How does a small protein cover a surface where greasy side chains lie among charged ones? That is the problem posed by the Importin N-terminal domain of Drosophila melanogaster Exportin-2. Burying its nonpolar patches is favourable, but any charge stripped of water along the way needs a new partner.

The target sequence is: AEKLLESTELQQNYPILLLNLIDKAQMDMTTRVAGAIAFKNYIKRNWAAHLDSDGPDRIHESDRNTIKTLIVTLMLH

The starting design, an 85-residue minibinder that meets the site with two helices, is: NRREKRPRIRKETQELKAAIRKAKRAGKRWISAALAAAGGMSGLPPPVLRKVLFWRFLIPVLNDIEDILDEVEDEIDALDAADAQ

Predicted structure:
Amino acid sequence: AEKLLESTELQQNYPILLLNLIDKAQMDMTTRVAGAIAFKNYIKRNWAAHLDSDGPDRIHESDRNTIKTLIVTLMLH
Amino acid sequence: NRREKRPRIRKETQELKAAIRKAKRAGKRWISAALAAAGGMSGLPPPVLRKVLFWRFLIPVLNDIEDILDEVEDEIDALDAADAQ
Repeated sequence: AEKLLESTELQQNYPILLLNLIDKAQMDMTTRVAGAIAFKNYIKRNWAAHLDSDGPDRIHESDRNTIKTLIVTLMLH
Repeated sequence: NRREKRPRIRKETQELKAAIRKAKRAGKRWISAALAAAGGMSGLPPPVLRKVLFWRFLIPVLNDIEDILDEVEDEIDALDAADAQ
């Protein structure tokens, strides 16, 4: 289970899926809450992973840019 | 290269923190306006109430993310200080 989550978190667009769950007003509250918590944990685990080493960036560059844009628009719905 | 990674992550961290602050300000302003228009929580129509309650949950989560990002900046500062000794 933990290995599956790590593999899923490396896929491009995964954090965008979480933000879209948060942003979907028609989605049930339980799912939106879970998305918000998962997004927080995703940032905690991945944002600065391998900071003091040559390990790979765990977040695709396009996802970093999209995260910044989507967070700004959360309230527009 | 580790040294090139630090400046990039610092910049991206600062940008994400700025985006989070902007979202929080917009959310807080929207909540305040909605409550003022309704005369309090009891005056909110159900779909507006649901949105207010979700944002009241979401703002603390965004605060937690800012704290995580503050810790990242602190770690970068510590690494830079160690290298500059």

All structures and binding changes here are computed predictions, not observations. Each trial makes several swaps in the working design, the best binder so far. Swapped residues always belong to the binder, and the residues they touch to the target.

Binder A26 lies against target M75, F54 against I22, M29 and R32, and W55 against L74 and M75. If A26P/F54L/W55L were built, would it beat the starting design at binding? The prediction is yes, and it becomes the working design. L54 keeps M29 and R32, L55 keeps M75, and P26 has no lasting partner. Smaller side chains may let the helices settle differently, since binder L58 now reaches target M75.

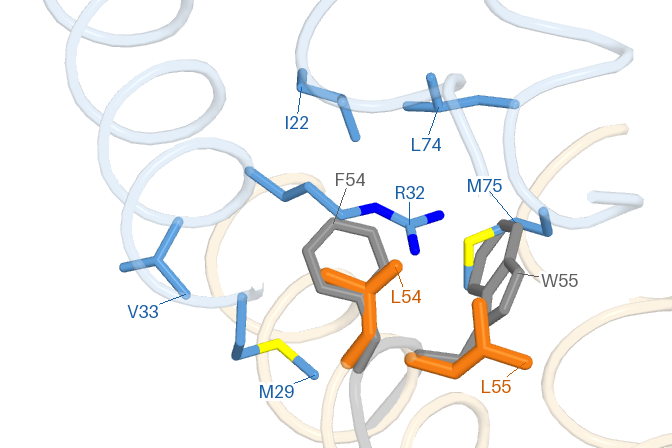
F54L and W55L beside target M29, R32 and M75, with old side chains gray, new ones orange and target residues blue. Here and below, any dashes link polar atoms that lie close in one sampled model; only those that persist from model to model count as bonds in the text.

Binder T13 hydrogen-bonds to target W47, E15 forms a salt bridge with K68, and A19 touches that same lysine. What does T13M/E15Y/A19V do to affinity? It lowers predicted affinity sharply, so the swaps are dropped. M13 only grazes W47, Y15 rests on K68, and V19 meets K68 and I71. Nonpolar contact apparently fails to repay the loss of two polar bonds.

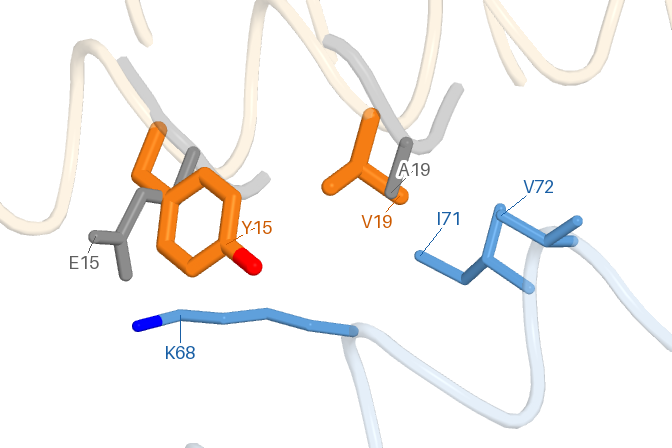
A19V and E15Y beside target K68, I71 and V72.

Binder R2 touches target S53, while K22 and R50 just brush V72 and M29, respectively. How does R2H/K22G/R50F affect the bound state? The modelled complex is slightly destabilised, and the working design stands. H2 contacts D52 and S53 and makes a backbone hydrogen bond with D54, while G22 and F50 remain marginal. A lost salt bridge between binder R6 and target D52 may contribute.

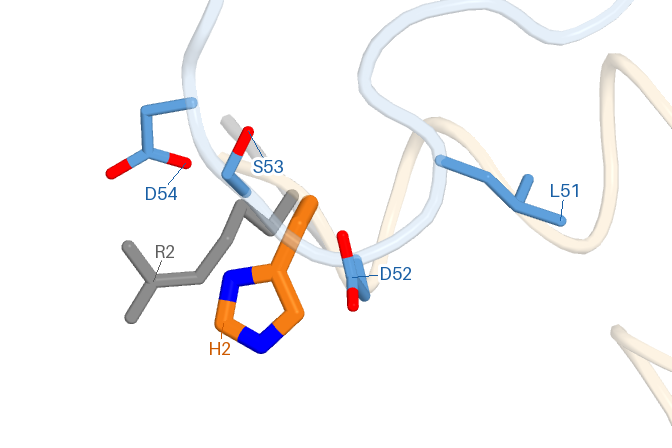
R2H beside target D52, S53 and D54.

Binder K5 hydrogen-bonds to the target backbone at H50, S53 and G55, both K5 and I9 touch L51, and A23 touches V72. How does K5R/I9L/A23G alter recognition? Predicted recognition is essentially unchanged, and nothing is kept. L9 adds W47 and A48, R5 bonds to the backbone of A49 and H50, and G23 makes only faint contact. Gains and losses may cancel.

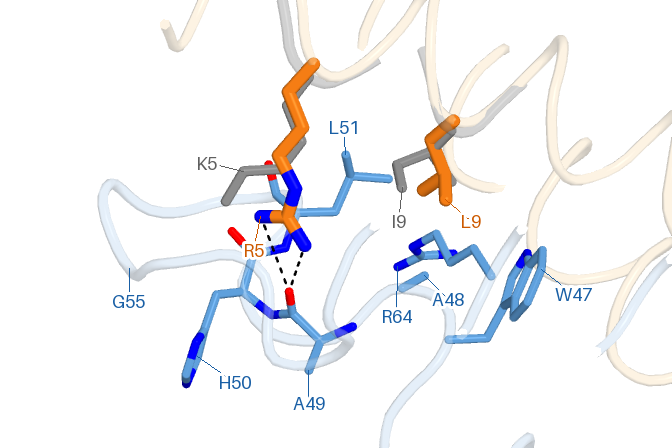
K5R and I9L beside target W47, A48, H50 and L51.

Binder I9 sits on target L51, E12 on R64 and L55 on M75, while P26 has no regular contact. Is I9M/E12N/P26A/L55F likely to make the binder stickier? Yes, slightly, by prediction, and all four swaps carry forward. M9 spans W47, A48 and L51, N12 hydrogen-bonds to K68, A26 reaches L76, and F55 keeps M75. Broader nonpolar coverage may help, though no single swap can be credited.

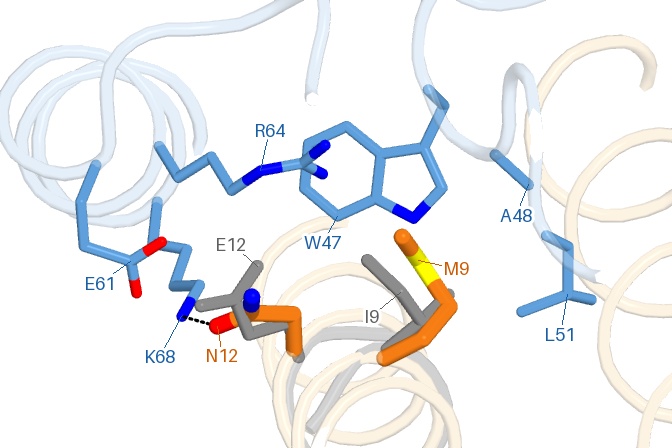
E12N and I9M beside target W47, L51, R64 and K68.

Binder L54 contacts target M29 and R32, whereas W30 and V48 lack steady partners. Would W30N/V48D/L54F, once built, outdo the working design? Probably not; they are computed to be about even, and the swaps are set aside. F54 adds I22 and V33, N30 bonds to the backbone of M75 and L76, and D48 stays unengaged. The added contacts do not explain the tie.

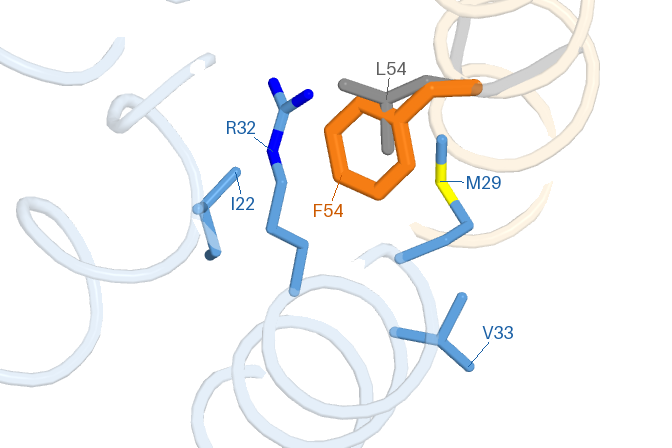
L54F beside target I22, M29, R32 and V33.

Binder M9 covers target W47, A48 and L51, L16 touches W47 and K68, and I59 touches M75. What happens to affinity with M9D/L16Y/I59M? It is predicted to fall steeply, and the variant is discarded. D9 hardly reaches H50 and L51, although Y16 adds R64 and I67 and M59 keeps M75. Putting a carboxylate beside a greasy patch is a plausible cause, but the bulky tyrosine may also cost something.

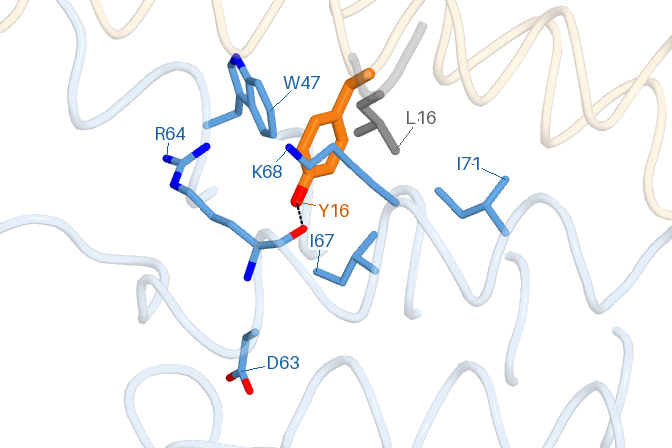
L16Y beside target W47, R64, I67 and K68.

Binder N12 hydrogen-bonds to target K68, R50 skims M29, and F55 lies on M75. How would you characterise the impact of N12L/R50Q/F55Y on the bound state? It is predicted to be slightly stabilised, making this the working design. L12 leans on R64, Q50 settles against M29, and Y55 keeps M75. The gain may come from closer packing, or from a restored salt bridge between binder R8 and target D57.

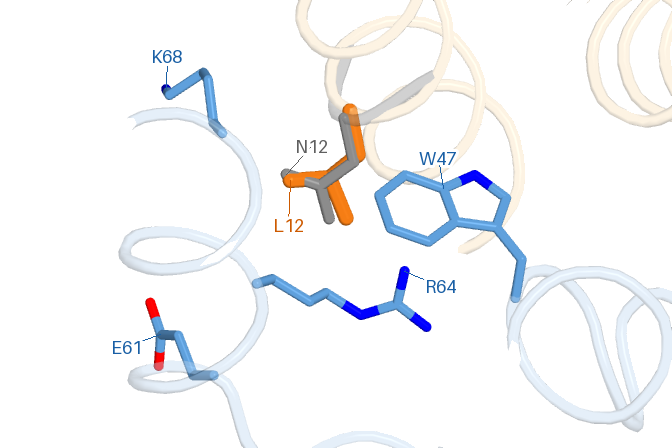
N12L beside target W47, R64 and K68.

Binder R8 pairs with target D57 near the like-charged R64, and L54 touches M29 and R32. Binder D64 forms a salt bridge with target K40, and I65 lies against F39 and K40. How does R8F/L54K/D64Q/I65D change recognition? Predicted recognition worsens greatly, and the swaps are rejected. The binder cannot be placed reliably, so its new contacts are unknown. Removing two salt bridges while charging two nonpolar positions probably asks too much.

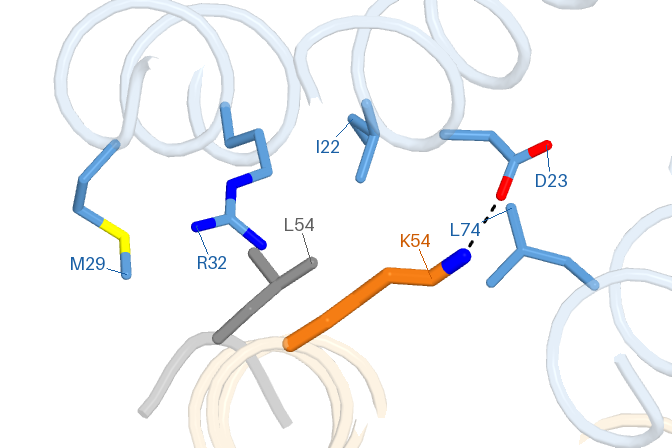
L54K with target I22, M29 and R32.

Binder M9 spans target W47, A48 and L51, E75 also touches L51, and D74 has no consistent partner. Should M9L/D74A/E75Q make the binder stickier? No, binding is expected to stay about the same, and the working design remains. L9 and Q75 keep those contacts, and A74 gains none. Leucine seems to supply much the same greasy surface as methionine.

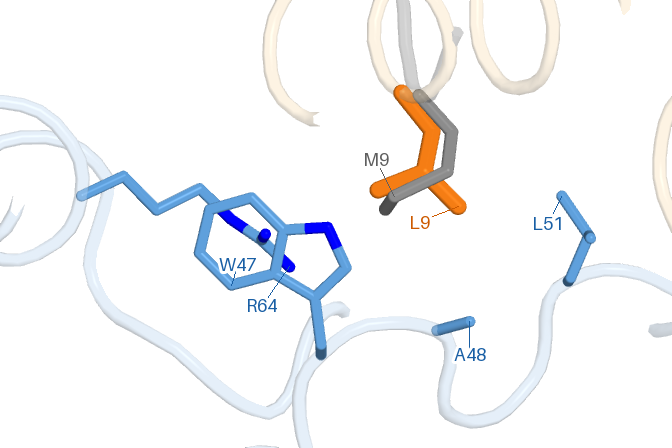
M9L beside target W47, A48 and L51.

Binder M9 occupies that same patch, L12 rests on target R64, and N63 makes no stable contact. Would M9L/L12D/N63D bind better than the working design? Probably not; the two are modelled as roughly level, so nothing carries forward. L9 keeps the patch, D12 touches W47 and pairs with K68, and D63 stays free. The new salt bridge may merely offset the one lost between binder R8 and target D57.

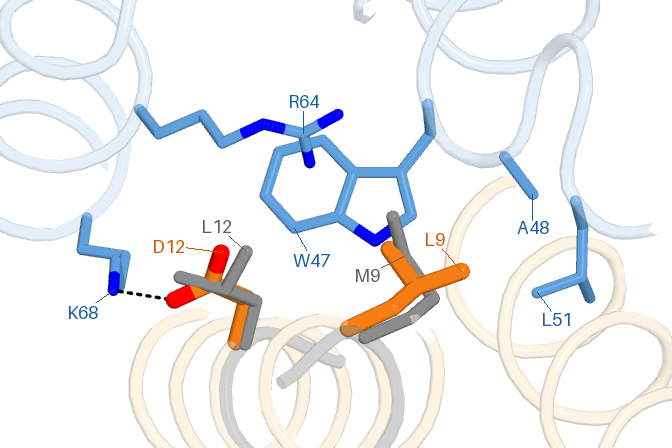
M9L and L12D beside target W47, L51, R64 and K68.

Binder E15 pairs with target K68, K24 grazes M75, and W30 has no settled contact. What does E15Q/K24Q/W30R do to affinity? Nothing meaningful in the prediction, so the working design holds. Q15 hydrogen-bonds to K68, Q24 still grazes M75, and R30 bonds to the backbone of L76. A neutral polar partner may suffice for the lysine, unless the new backbone bond masks a loss.

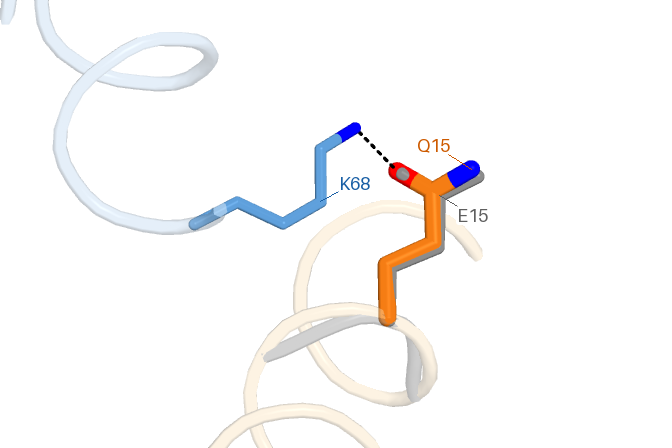
E15Q beside target K68.

Binder A23 touches target I71, A26 touches target L76, and binder I76 touches L51. What is the impact of A23F/A26V/I76L on the bound state? It is predicted to be destabilised, and the swaps are dropped. F23 adds target L74 and L76, V26 nearly loses its contact, and the binder's new leucine keeps L51. Extra bulk may prop the helix away, since binder A19 also loses target I71.

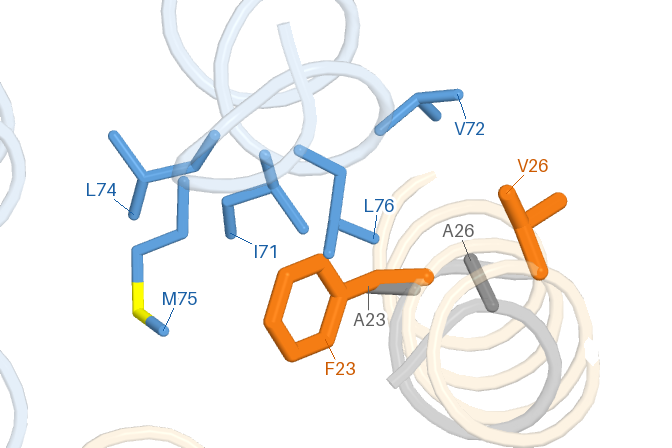
A23F and A26V beside target I71, L74 and L76.

Binder K5 bonds to the target backbone at H50, S53 and G55, L16 touches W47, and G27 brushes M75. Does K5R/L16F/G27A alter recognition? Computed recognition is about unchanged, and the swaps are not adopted. R5 keeps those bonds, F16 adds F39, I43 and I67, and A27 meets M75. Losses elsewhere, including binder A26 against target L76, may balance these gains.

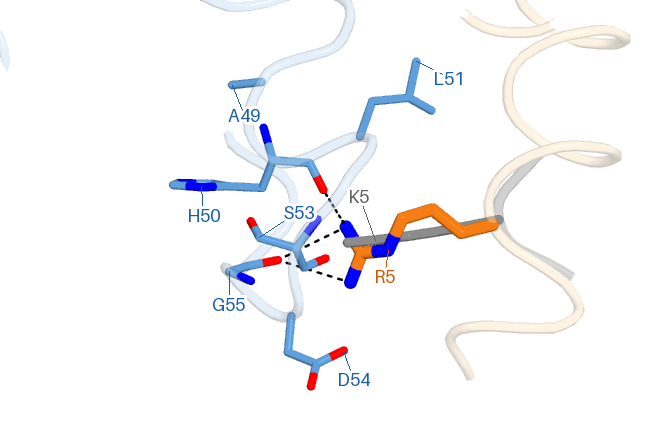
K5R beside target H50, S53 and G55.

The best design overall comes from the eighth trial. Its net swaps are I9M/E12L/R50Q/F54L/W55Y, and it is predicted to bind far better than the start, with a confidently modelled interface.

Its sequence is: NRREKRPRMRKLTQELKAAIRKAKRAGKRWISAALAAAGGMSGLPPPVLQKVLLYRFLIPVLNDIEDILDEVEDEIDALDAADAQ

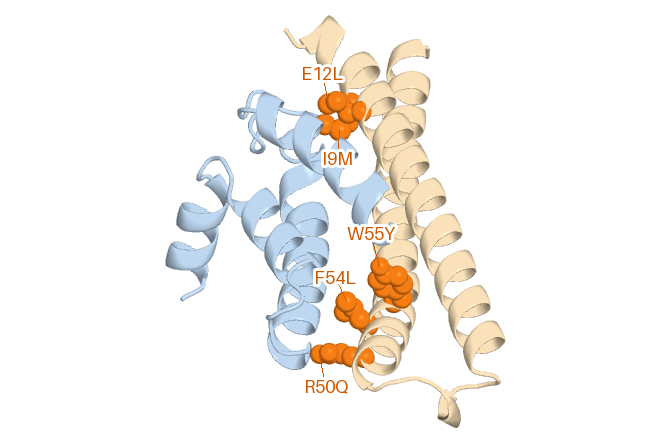
The final complex, with the target pale blue, the binder pale orange and side chains that differ from the start as orange spheres.

What, then, does this target want? The predictions favor a largely nonpolar face across both binder helices: methionine or leucine at 9 for target W47, A48 and L51, leucine or phenylalanine at 54 for M29 and R32, and a side chain such as tyrosine at 55 for M75. Binder F57, L58, V61, I65 and L69 extend that face, though none is tested alone.

Around it, the favored design keeps binder K5 on the target's loop backbone and T13 bonded to W47, with R8, E15 and D64 opposite target D57, K68 and K40. Binder position 12 accepts varied chemistry, while 23 and 26 seem best kept small. Because the swaps come in groups, these are inferences, but the predictions argue against charge at binder positions 9, 54 and 65, against trading polar bonds for bulk, and against assuming that more contacts mean tighter binding.